# Redesigning one face of a helical minibinder, substitution by substitution

Our target is the lipid/polyisoprenoid-binding YceI-like domain-containing protein from Shewanella.

Target sequence: MKSVIAGLLLIPLSFITSAADWNVANDESKVNFVSIKKGDIAEVHHFKTISGMLNEKGEFKLTVSLASVDTNIEIRDERMGSLLFEVDKFPKLTLTAQVDTKLLKKLSVGDSTITTVEGVVDLHGKKVKLPFTVSIAKLSNSNLLVASAVPVIVNSDSFGLTQGIEKLREIAGLSAISKAVPVSFILNLKK

Starting binder, a 91-residue minibinder: MTEAERMLKRGTKTLRRLKRKSKQTKGEARRKFKRAYRLLKKEKKDYADFVAEVGDNPDELSKENRKALDRHRETMNLLFYEAEQLFEENQ

Computed backbone of the complex, before any changes:
Amino acid sequence: MKSVIAGLLLIPLSFITSAADWNVANDESKVNFVSIKKGDIAEVHHFKTISGMLNEKGEFKLTVSLASVDTNIEIRDERMGSLLFEVDKFPKLTLTAQVDTKLLKKLSVGDSTITTVEGVVDLHGKKVKLPFTVSIAKLSNSNLLVASAVPVIVNSDSFGLTQGIEKLREIAGLSAISKAVPVSFILNLKK
Amino acid sequence: MTEAERMLKRGTKTLRRLKRKSKQTKGEARRKFKRAYRLLKKEKKDYADFVAEVGDNPDELSKENRKALDRHRETMNLLFYEAEQLFEENQ
Repeated sequence: MKSVIAGLLLIPLSFITSAADWNVANDESKVNFVSIKKGDIAEVHHFKTISGMLNEKGEFKLTVSLASVDTNIEIRDERMGSLLFEVDKFPKLTLTAQVDTKLLKKLSVGDSTITTVEGVVDLHGKKVKLPFTVSIAKLSNSNLLVASAVPVIVNSDSFGLTQGIEKLREIAGLSAISKAVPVSFILNLKK
Repeated sequence: MTEAERMLKRGTKTLRRLKRKSKQTKGEARRKFKRAYRLLKKEKKDYADFVAEVGDNPDELSKENRKALDRHRETMNLLFYEAEQLFEENQ
């Protein structure tokens, strides 16, 4: 009568992720951003931990763990977390958007479409509406591929990030770091 | 003295301080000093090796080598900042 404890903690999390919902597959998805220093030196960075869900009503939510930033320089990643993103106060970037369900229903397996969706980005305690022009491809009845058709330009001023960029610039000994940040993504959504 | 020579000299001095501090502290502070020492030691070596191979004048380097030089200098500066924060916190 002593061995039933192990089964109770293995309750499947499938209750959280309905079979009707699309989920972002982190290992097959990427959110990139470009830093530009000294006017003309660009580097591409990404976030290692993202998640998201699209439900039957077309409600989409993407979450990015800001502490998961990866610039391939460990100490830089840590300083971006502490001085730019302030991850202790603001651990996540979130995007919410309404996707047209008629557009999704009309999309046949093997087809793609380009559409513009208005999304609300919550970053560093600021909410900003941005247009997202994306290509949506239905790879199968259980797989959507969503990619930025054009970059999204994030302005640091809009999110109160300019002071953090300036602090990082000063510490790094750089003459300039761009306050306009191109963002691109490819999201694999699975059922 | 070149920028690389100046930074590498500072790197040597900072490594000596980090090692001394790691012997004088314990617990979490000791772990932070040891980590800062390890990271700076590796980057100092990598920066020195890069400069010995290609030089340290950005005006005389290819675009790709200039980008790599800038990343080394940036990484050194970030590691100096980390060390200085640790020194201030544990005076």

Every structure and every outcome in this talk is computed; no experiment has checked them.

## R71->W + E74->D

This design pairs two substitutions on binder helix 3, and it is predicted to be strongly damaging against the starting design. In the start, binder R71 forms a salt bridge with target E43 and packs on target I73. Binder E74 forms salt bridges with target K37 and R76 and packs on target A172. With both changed, the model no longer places either side chain reliably. Tryptophan cannot replace arginine's charge, which may be part of the problem, but the pair can't be separated. The start remains the running best.

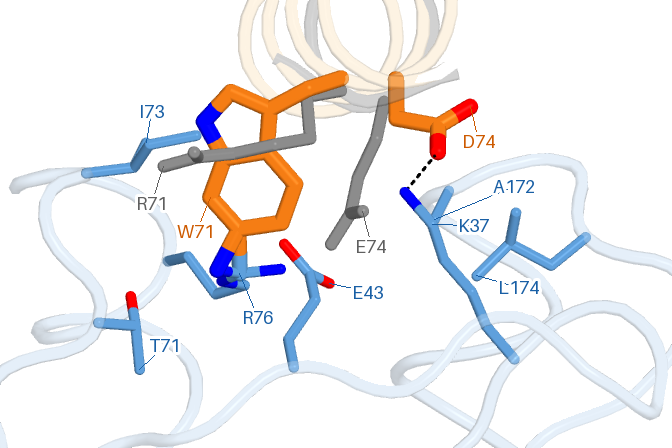
*Close-up of R71->W + E74->D, with the old side chains in gray, the new ones in orange and target residues K37, E43, T71, I73, R76, A172 and L174 in blue. In every panel, a dashed line is a polar contact in that particular model; the description keeps to bonds found in a majority of the models.*

## R35->L + E74->K

Next come one substitution on helix 2 and one on helix 3. Together they are computed to be highly unfavorable, and the running best stays put. Binder R35 begins with salt bridges to target E74 and E78, while binder E74 bridges target K37 and R76. Again the model gives no trustworthy placement for the replacements. Charge offers a likely reason: leucine cannot pair with the target's acids, and lysine at 74 would meet positive residues with a positive charge.

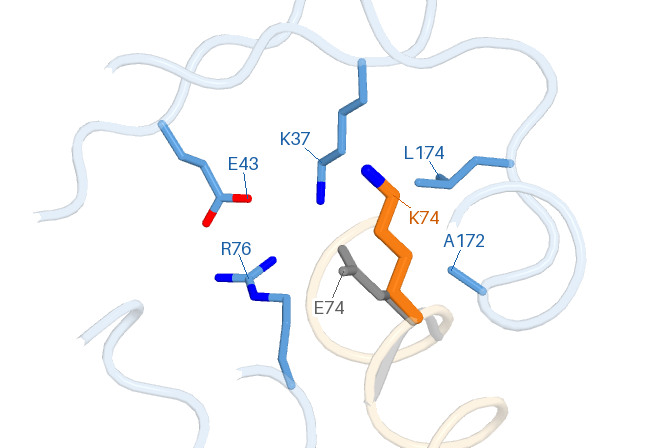
*Close-up of E74->K, laid onto the earlier design's pose, with target residues K37, E43, R76, A172 and L174.*

## L39->M

A single substitution on helix 2 comes out ahead in the prediction and becomes the running best. Binder L39 has only marginal contact with target E74. Methionine packs against both target E74 and its neighbor I75, on a target helix. Its longer side chain probably reaches a surface that leucine falls short of, while staying hydrophobic enough to suit I75.

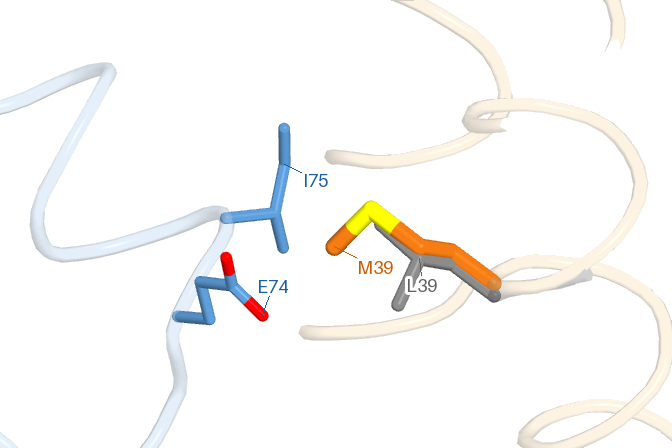
*Close-up of L39->M, with target residues E74 and I75.*

## R10->K + E28->A

This design changes helix 1 and helix 2, and it is predicted to be tolerated, with no real gain or loss. Neither original residue holds a steady contact with the target, and neither replacement makes one. That plausibly explains the flat result: these positions sit outside the modelled interface. The running best is unchanged, and still carries M39.

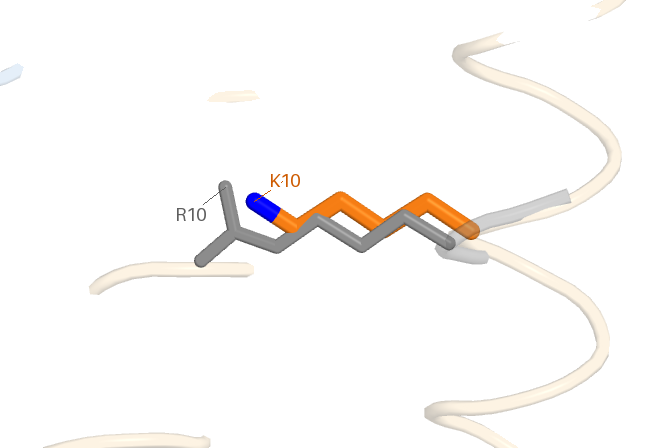
*Close-up of R10->K, where no target residue is close enough to be drawn.*

## M39->R + R71->H

Here helix 2 and helix 3 change together, and the design falls behind in the prediction. On paper, arginine at 39 looks attractive: it forms salt bridges with target E74 and E78 and still packs on I75. At 71, histidine hydrogen-bonds to target E43 and keeps its packing on I73. Elsewhere, binder E82 now lies near target E78, two negative charges close together, which may offset some of the new pairing. The contacts don't tell us which substitution costs more, so M39 and R71 stay.

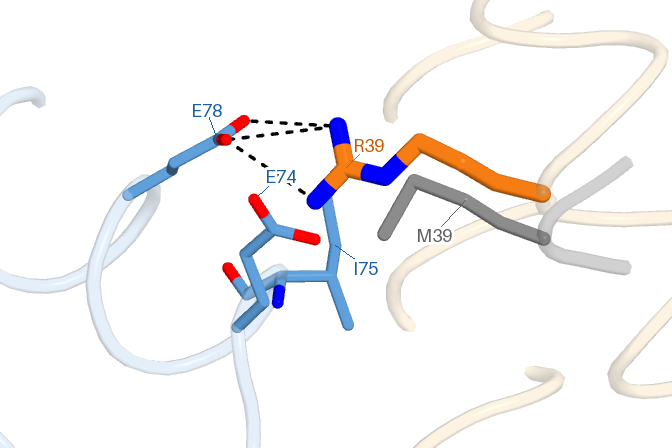
*Close-up of M39->R, with target residues E74, I75 and E78.*

## K67->D + T75->V

Two helix 3 substitutions are computed to be favorable together, and both carry forward. Binder K67 had a hydrogen bond to the backbone of target A42; D67 gives that up and packs on target I41. V75 packs on target I73, just as threonine did. Nearby, binder K63 picks up a salt bridge with target D40, although binder R71 loses its packing on E43 and binder E74 loses its packing on R76. The new K63 pairing may contribute, but these mixed changes don't fully explain the gain.

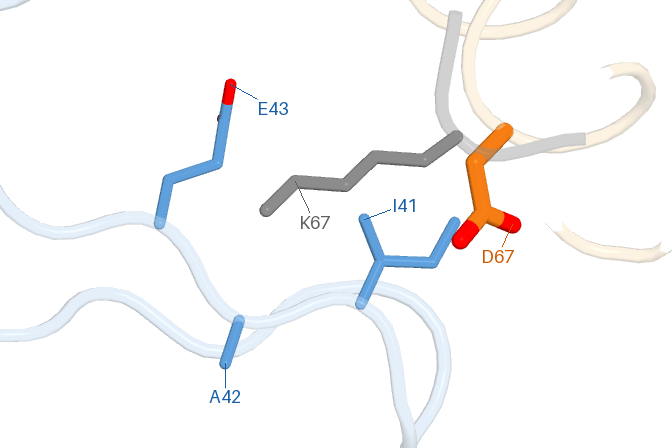
*Close-up of K67->D, with target residues I41, A42 and E43.*

## K63->L + V75->T

The next design changes the residue that has just gained a salt bridge, and returns position 75 to threonine. It is predicted to be advantageous, and it replaces the running best. L63 has no steady target contact, so the K63 bridge to target D40 is gone. Binder R66 takes over that partner, binder D70 gains a salt bridge with target K37, and binder R71 packs on E43 again. T75 still packs on I73. Perhaps the rearranged charge pairs more than repay the lost one, though the two substitutions share the credit.

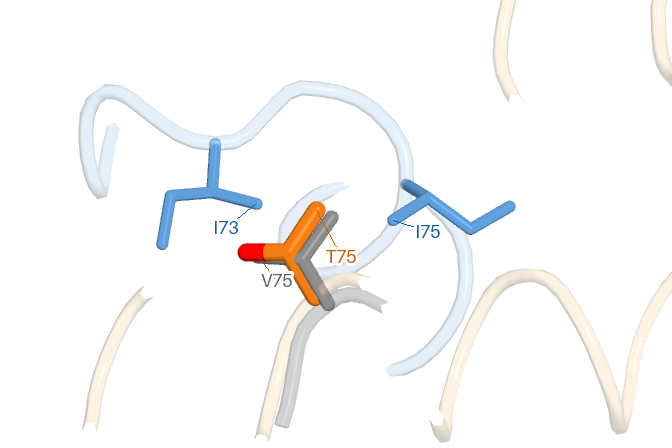
*Close-up of V75->T, with target residues I73 and I75.*

## R66->K + E74->F

This helix 3 pair comes out far behind in the prediction. K66 loses the salt bridge to target D40 despite keeping the positive charge. F74 packs broadly, on target K37, R76, A172 and L174, but it cannot form the salt bridges that glutamate makes with K37 and R76. Losing that charge is a likely cost. Binder L78 also lets go of target I171 and A172. The running best keeps R66 and E74.

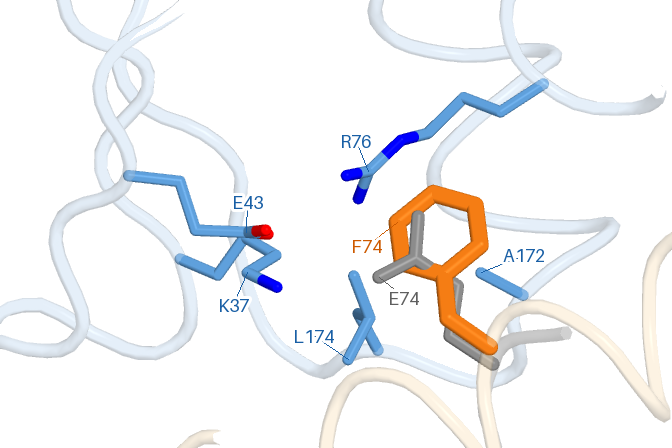
*Close-up of E74->F, with target residues K37, E43, R76, A172 and L174.*

## M39->N + N77->W

With one substitution on helix 2 and one on helix 3, this design is computed to be unfavorable. N39 loses the packing on target E74 and I75. W77 packs on target A172 and G173, but gives up asparagine's hydrogen bond to the backbone of A172. Binder E82 also loses its salt bridge with target R79. Asparagine is small and polar, a poor stand-in for methionine beside I75, though tryptophan may share the blame. Neither is kept.

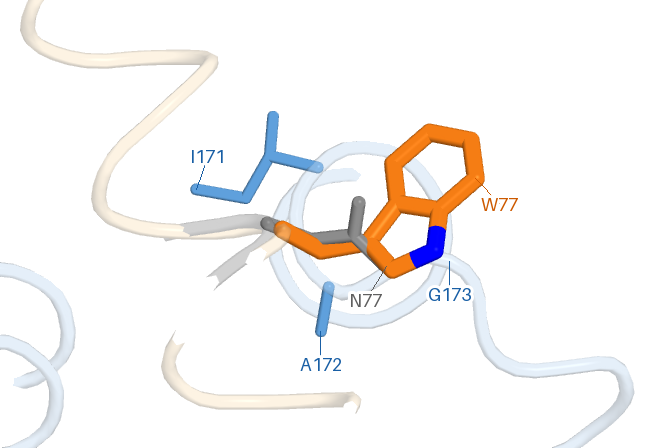
*Close-up of N77->W, with target residues I171, A172 and G173.*

## R66->K

Now position 66 is tested alone, and the substitution is predicted to be damaging. Lysine again fails to hold target D40. The loss spreads in the model: binder D67 and D70 both stop packing on target I41, and D70 loses its bridge to K37. Both side chains are positive, so charge alone doesn't account for the result; arginine's larger, multiply hydrogen-bonding head group may hold D40 better. R66 stays in the running best.

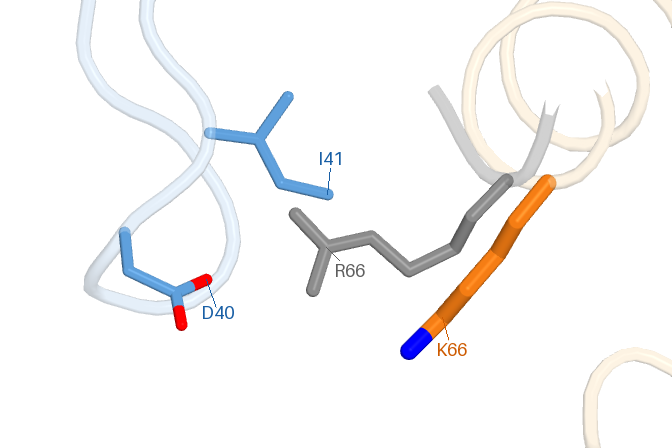
*Close-up of R66->K, with target residues D40 and I41.*

## D70->Y

This helix 3 substitution lands level with the running best, which stays as it is. Binder D70 bridges target K37 and K38 and packs on K38 and I41. Tyrosine drops both salt bridges but keeps the packing on both residues. Its large aromatic ring may compensate for the missing charge. There is movement nearby too: binder R66 now packs on I41, while binder R71 loses I73 and L78 loses A172.

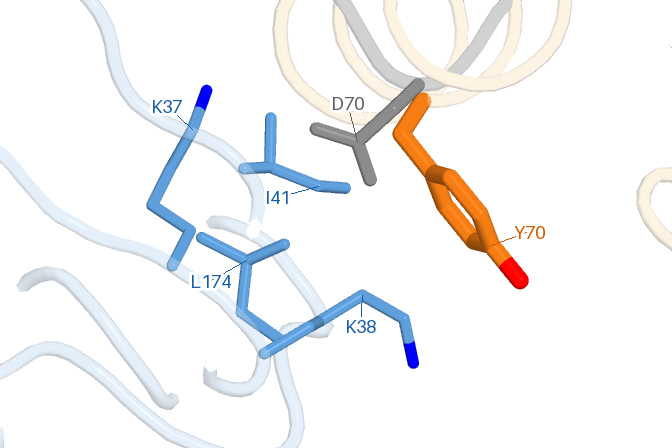
*Close-up of D70->Y, with target residues K37, K38, I41 and L174.*

## R71->N

Alone at position 71, asparagine falls behind in the prediction. It hydrogen-bonds to target K37 and E43 and still packs on I73, so the local contacts look respectable. But binder R66 loses D40, and binder D70 loses K37 and I41. Asparagine has no positive charge to set against E43, which may matter here. The running best keeps arginine.

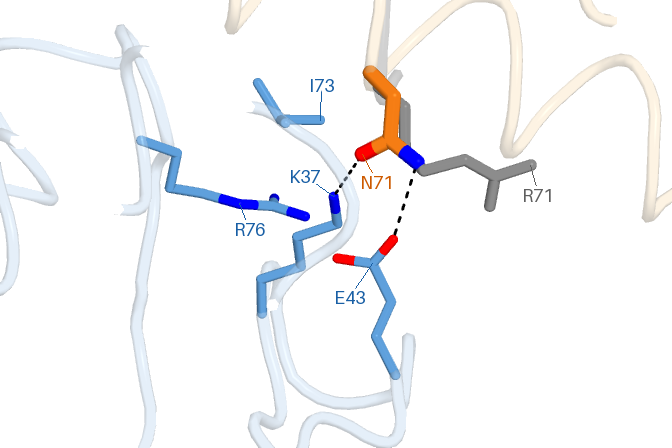
*Close-up of R71->N, with target residues K37, E43, I73 and R76.*

## L78->Y + E82->L

Two substitutions near the end of the helix 3 contact surface come out behind. Y78 actually touches more of the target, adding R79 and L168 to leucine's I75, R76, I171 and A172. L82 packs on I75 and R79, but cannot keep glutamate's salt bridge with R79. That lost pairing is a possible cost, although the tyrosine could be responsible instead. L78 and E82 remain.

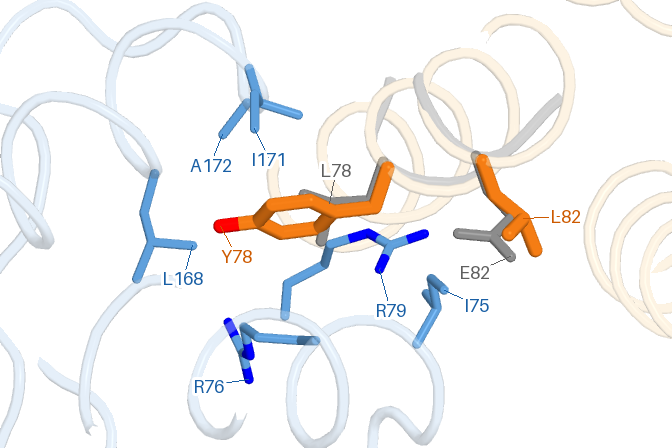
*Close-up of L78->Y + E82->L, with target residues I75, R76, R79, L168, I171 and A172.*

## D70->N + L78->S

This pair is predicted to be severely damaging. N70 hydrogen-bonds to target K38 and packs on I41, but the salt bridges are gone. S78 touches only I75, where leucine also covers R76, I171 and A172. Serine is small and polar, probably a poor fit for that largely hydrophobic patch. The joint test can't prove which change dominates, and the running best survives.

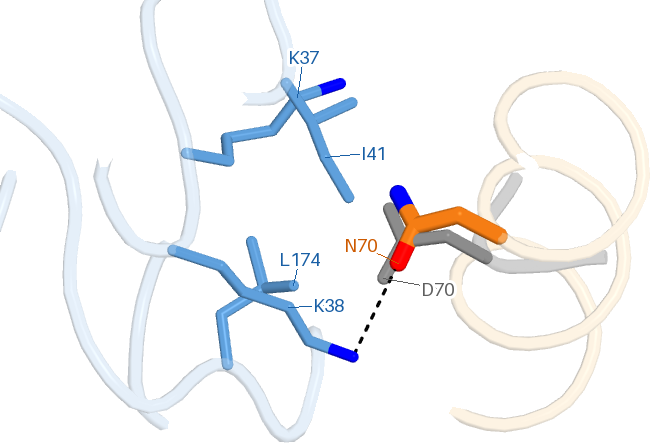
*Close-up of D70->N, with target residues K37, K38, I41 and L174.*

## E74->S + Y81->E

Here the computed loss is large again. S74 packs on target A172 and L174, but has no charge to offer K37 or R76, a plausible liability. E81 gains a salt bridge with target R79 and still packs on I171, so the new charge at 81 does find a partner. Meanwhile, binder R66 loses target D40. Neither substitution is carried forward.

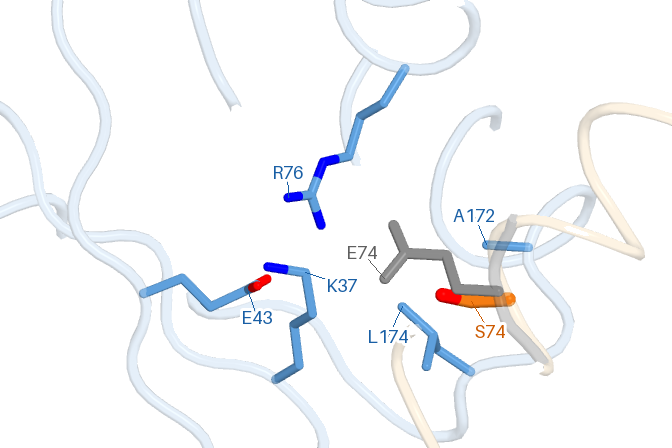
*Close-up of E74->S, with target residues K37, E43, R76, A172 and L174.*

## N77->Y

Tested alone, tyrosine at 77 is predicted to be tolerated, neither better nor worse in any clear way. It loses the hydrogen bond to the backbone of target A172, but packs on both A172 and G173. The added aromatic contact may balance the lost polar one. The running best keeps N77.

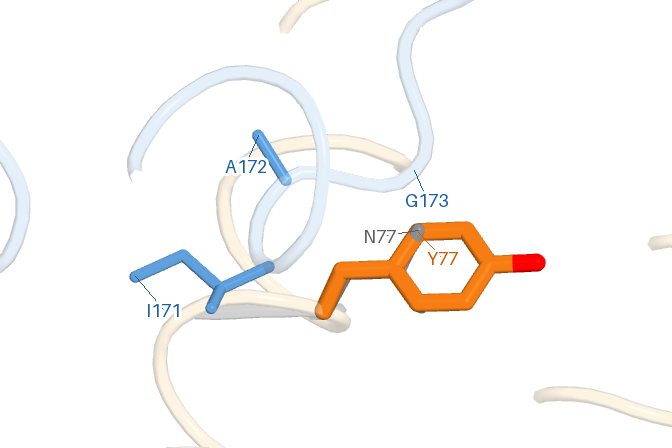
*Close-up of N77->Y, with target residues I171, A172 and G173.*

## R66->I + E82->L

This helix 3 pair is computed to be strongly unfavorable. I66 has no steady target contact and, being uncharged, cannot pair with target D40. L82 again packs on I75 and R79 without the salt bridge to R79. Binder D67 and D70 lose their packing on I41, and D70 loses its bridge to K37. Removing charge at both positions is a reasonable suspect, and the running best stands.

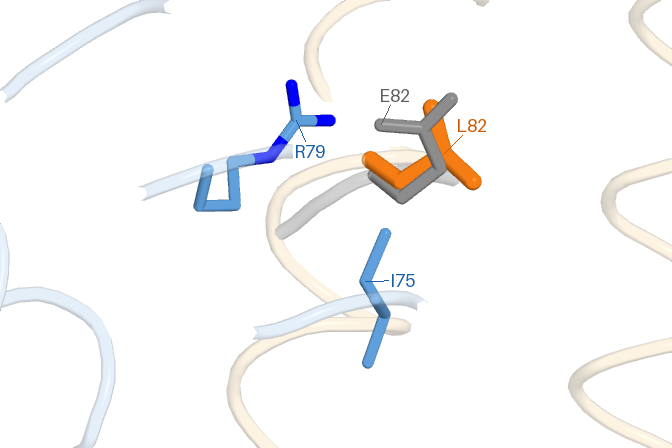
*Close-up of E82->L, with target residues I75 and R79.*

## E74->M + Y81->V

This pair also comes out far behind in the prediction. M74 packs on target I73, A172 and L174, yet cannot form the salt bridges to K37 and R76. V81 keeps I171 but loses the packing on R79. Binder R35, R66 and D67 each lose a target contact as well. The missing negative charge at 74 is a likely contributor, with valine's share unresolved. Both substitutions are dropped.

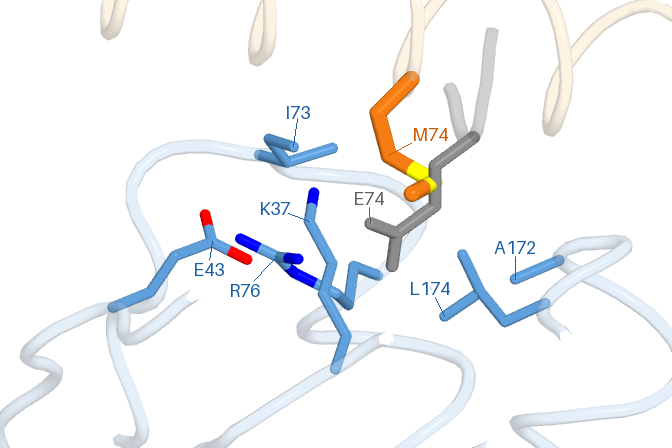
*Close-up of E74->M, with target residues K37, E43, I73, R76, A172 and L174.*

## The overall best

The overall best is the design made by K63->L + V75->T. Relative to the start it carries L39->M, K63->L and K67->D, with threonine back at 75, and it is predicted to be far better than the start.

Final binder: MTEAERMLKRGTKTLRRLKRKSKQTKGEARRKFKRAYRMLKKEKKDYADFVAEVGDNPDELSLENRDALDRHRETMNLLFYEAEQLFEENQ

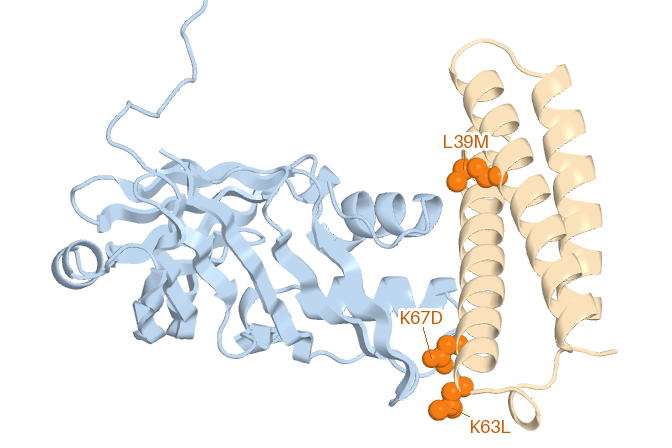
*The whole final complex, with the target in pale blue, the binder in pale orange and the side chains that differ from the start as orange spheres.*

## What this target wants from a binder

The predictions favor a helix 3 that matches charge with charge around a hydrophobic strip, supported by helix 2. Position 74 appears to want glutamate, facing target K37 and R76. Aspartate, lysine, phenylalanine, serine and methionine all sit in designs that fare far worse, though always alongside another substitution.

Position 66 favors arginine for target D40; even lysine alone falls behind. Position 71 also favors arginine, near target E43 and I73: asparagine alone is worse, and histidine and tryptophan appear only in losing pairs. Position 70 is more forgiving, since aspartate and tyrosine score alike in the prediction.

For the hydrophobic strip, methionine at 39 suits target I75 better than leucine does. Leucine at 78 covers I75, I171 and A172, and the pairs that replace it lose ground. Position 77 accepts asparagine or tyrosine beside A172. Glutamate at 82, facing target R79, looks worth keeping, but was never tested alone.

What to avoid, then, is trading a charge that has a partner for extra packing, or putting a small polar side chain against the hydrophobic strip. Contact alone is not a reliable guide: several losing designs gain contacts, and one winning design gives up a salt bridge. These remain modelled preferences, and whether any of these designs binds is still unknown.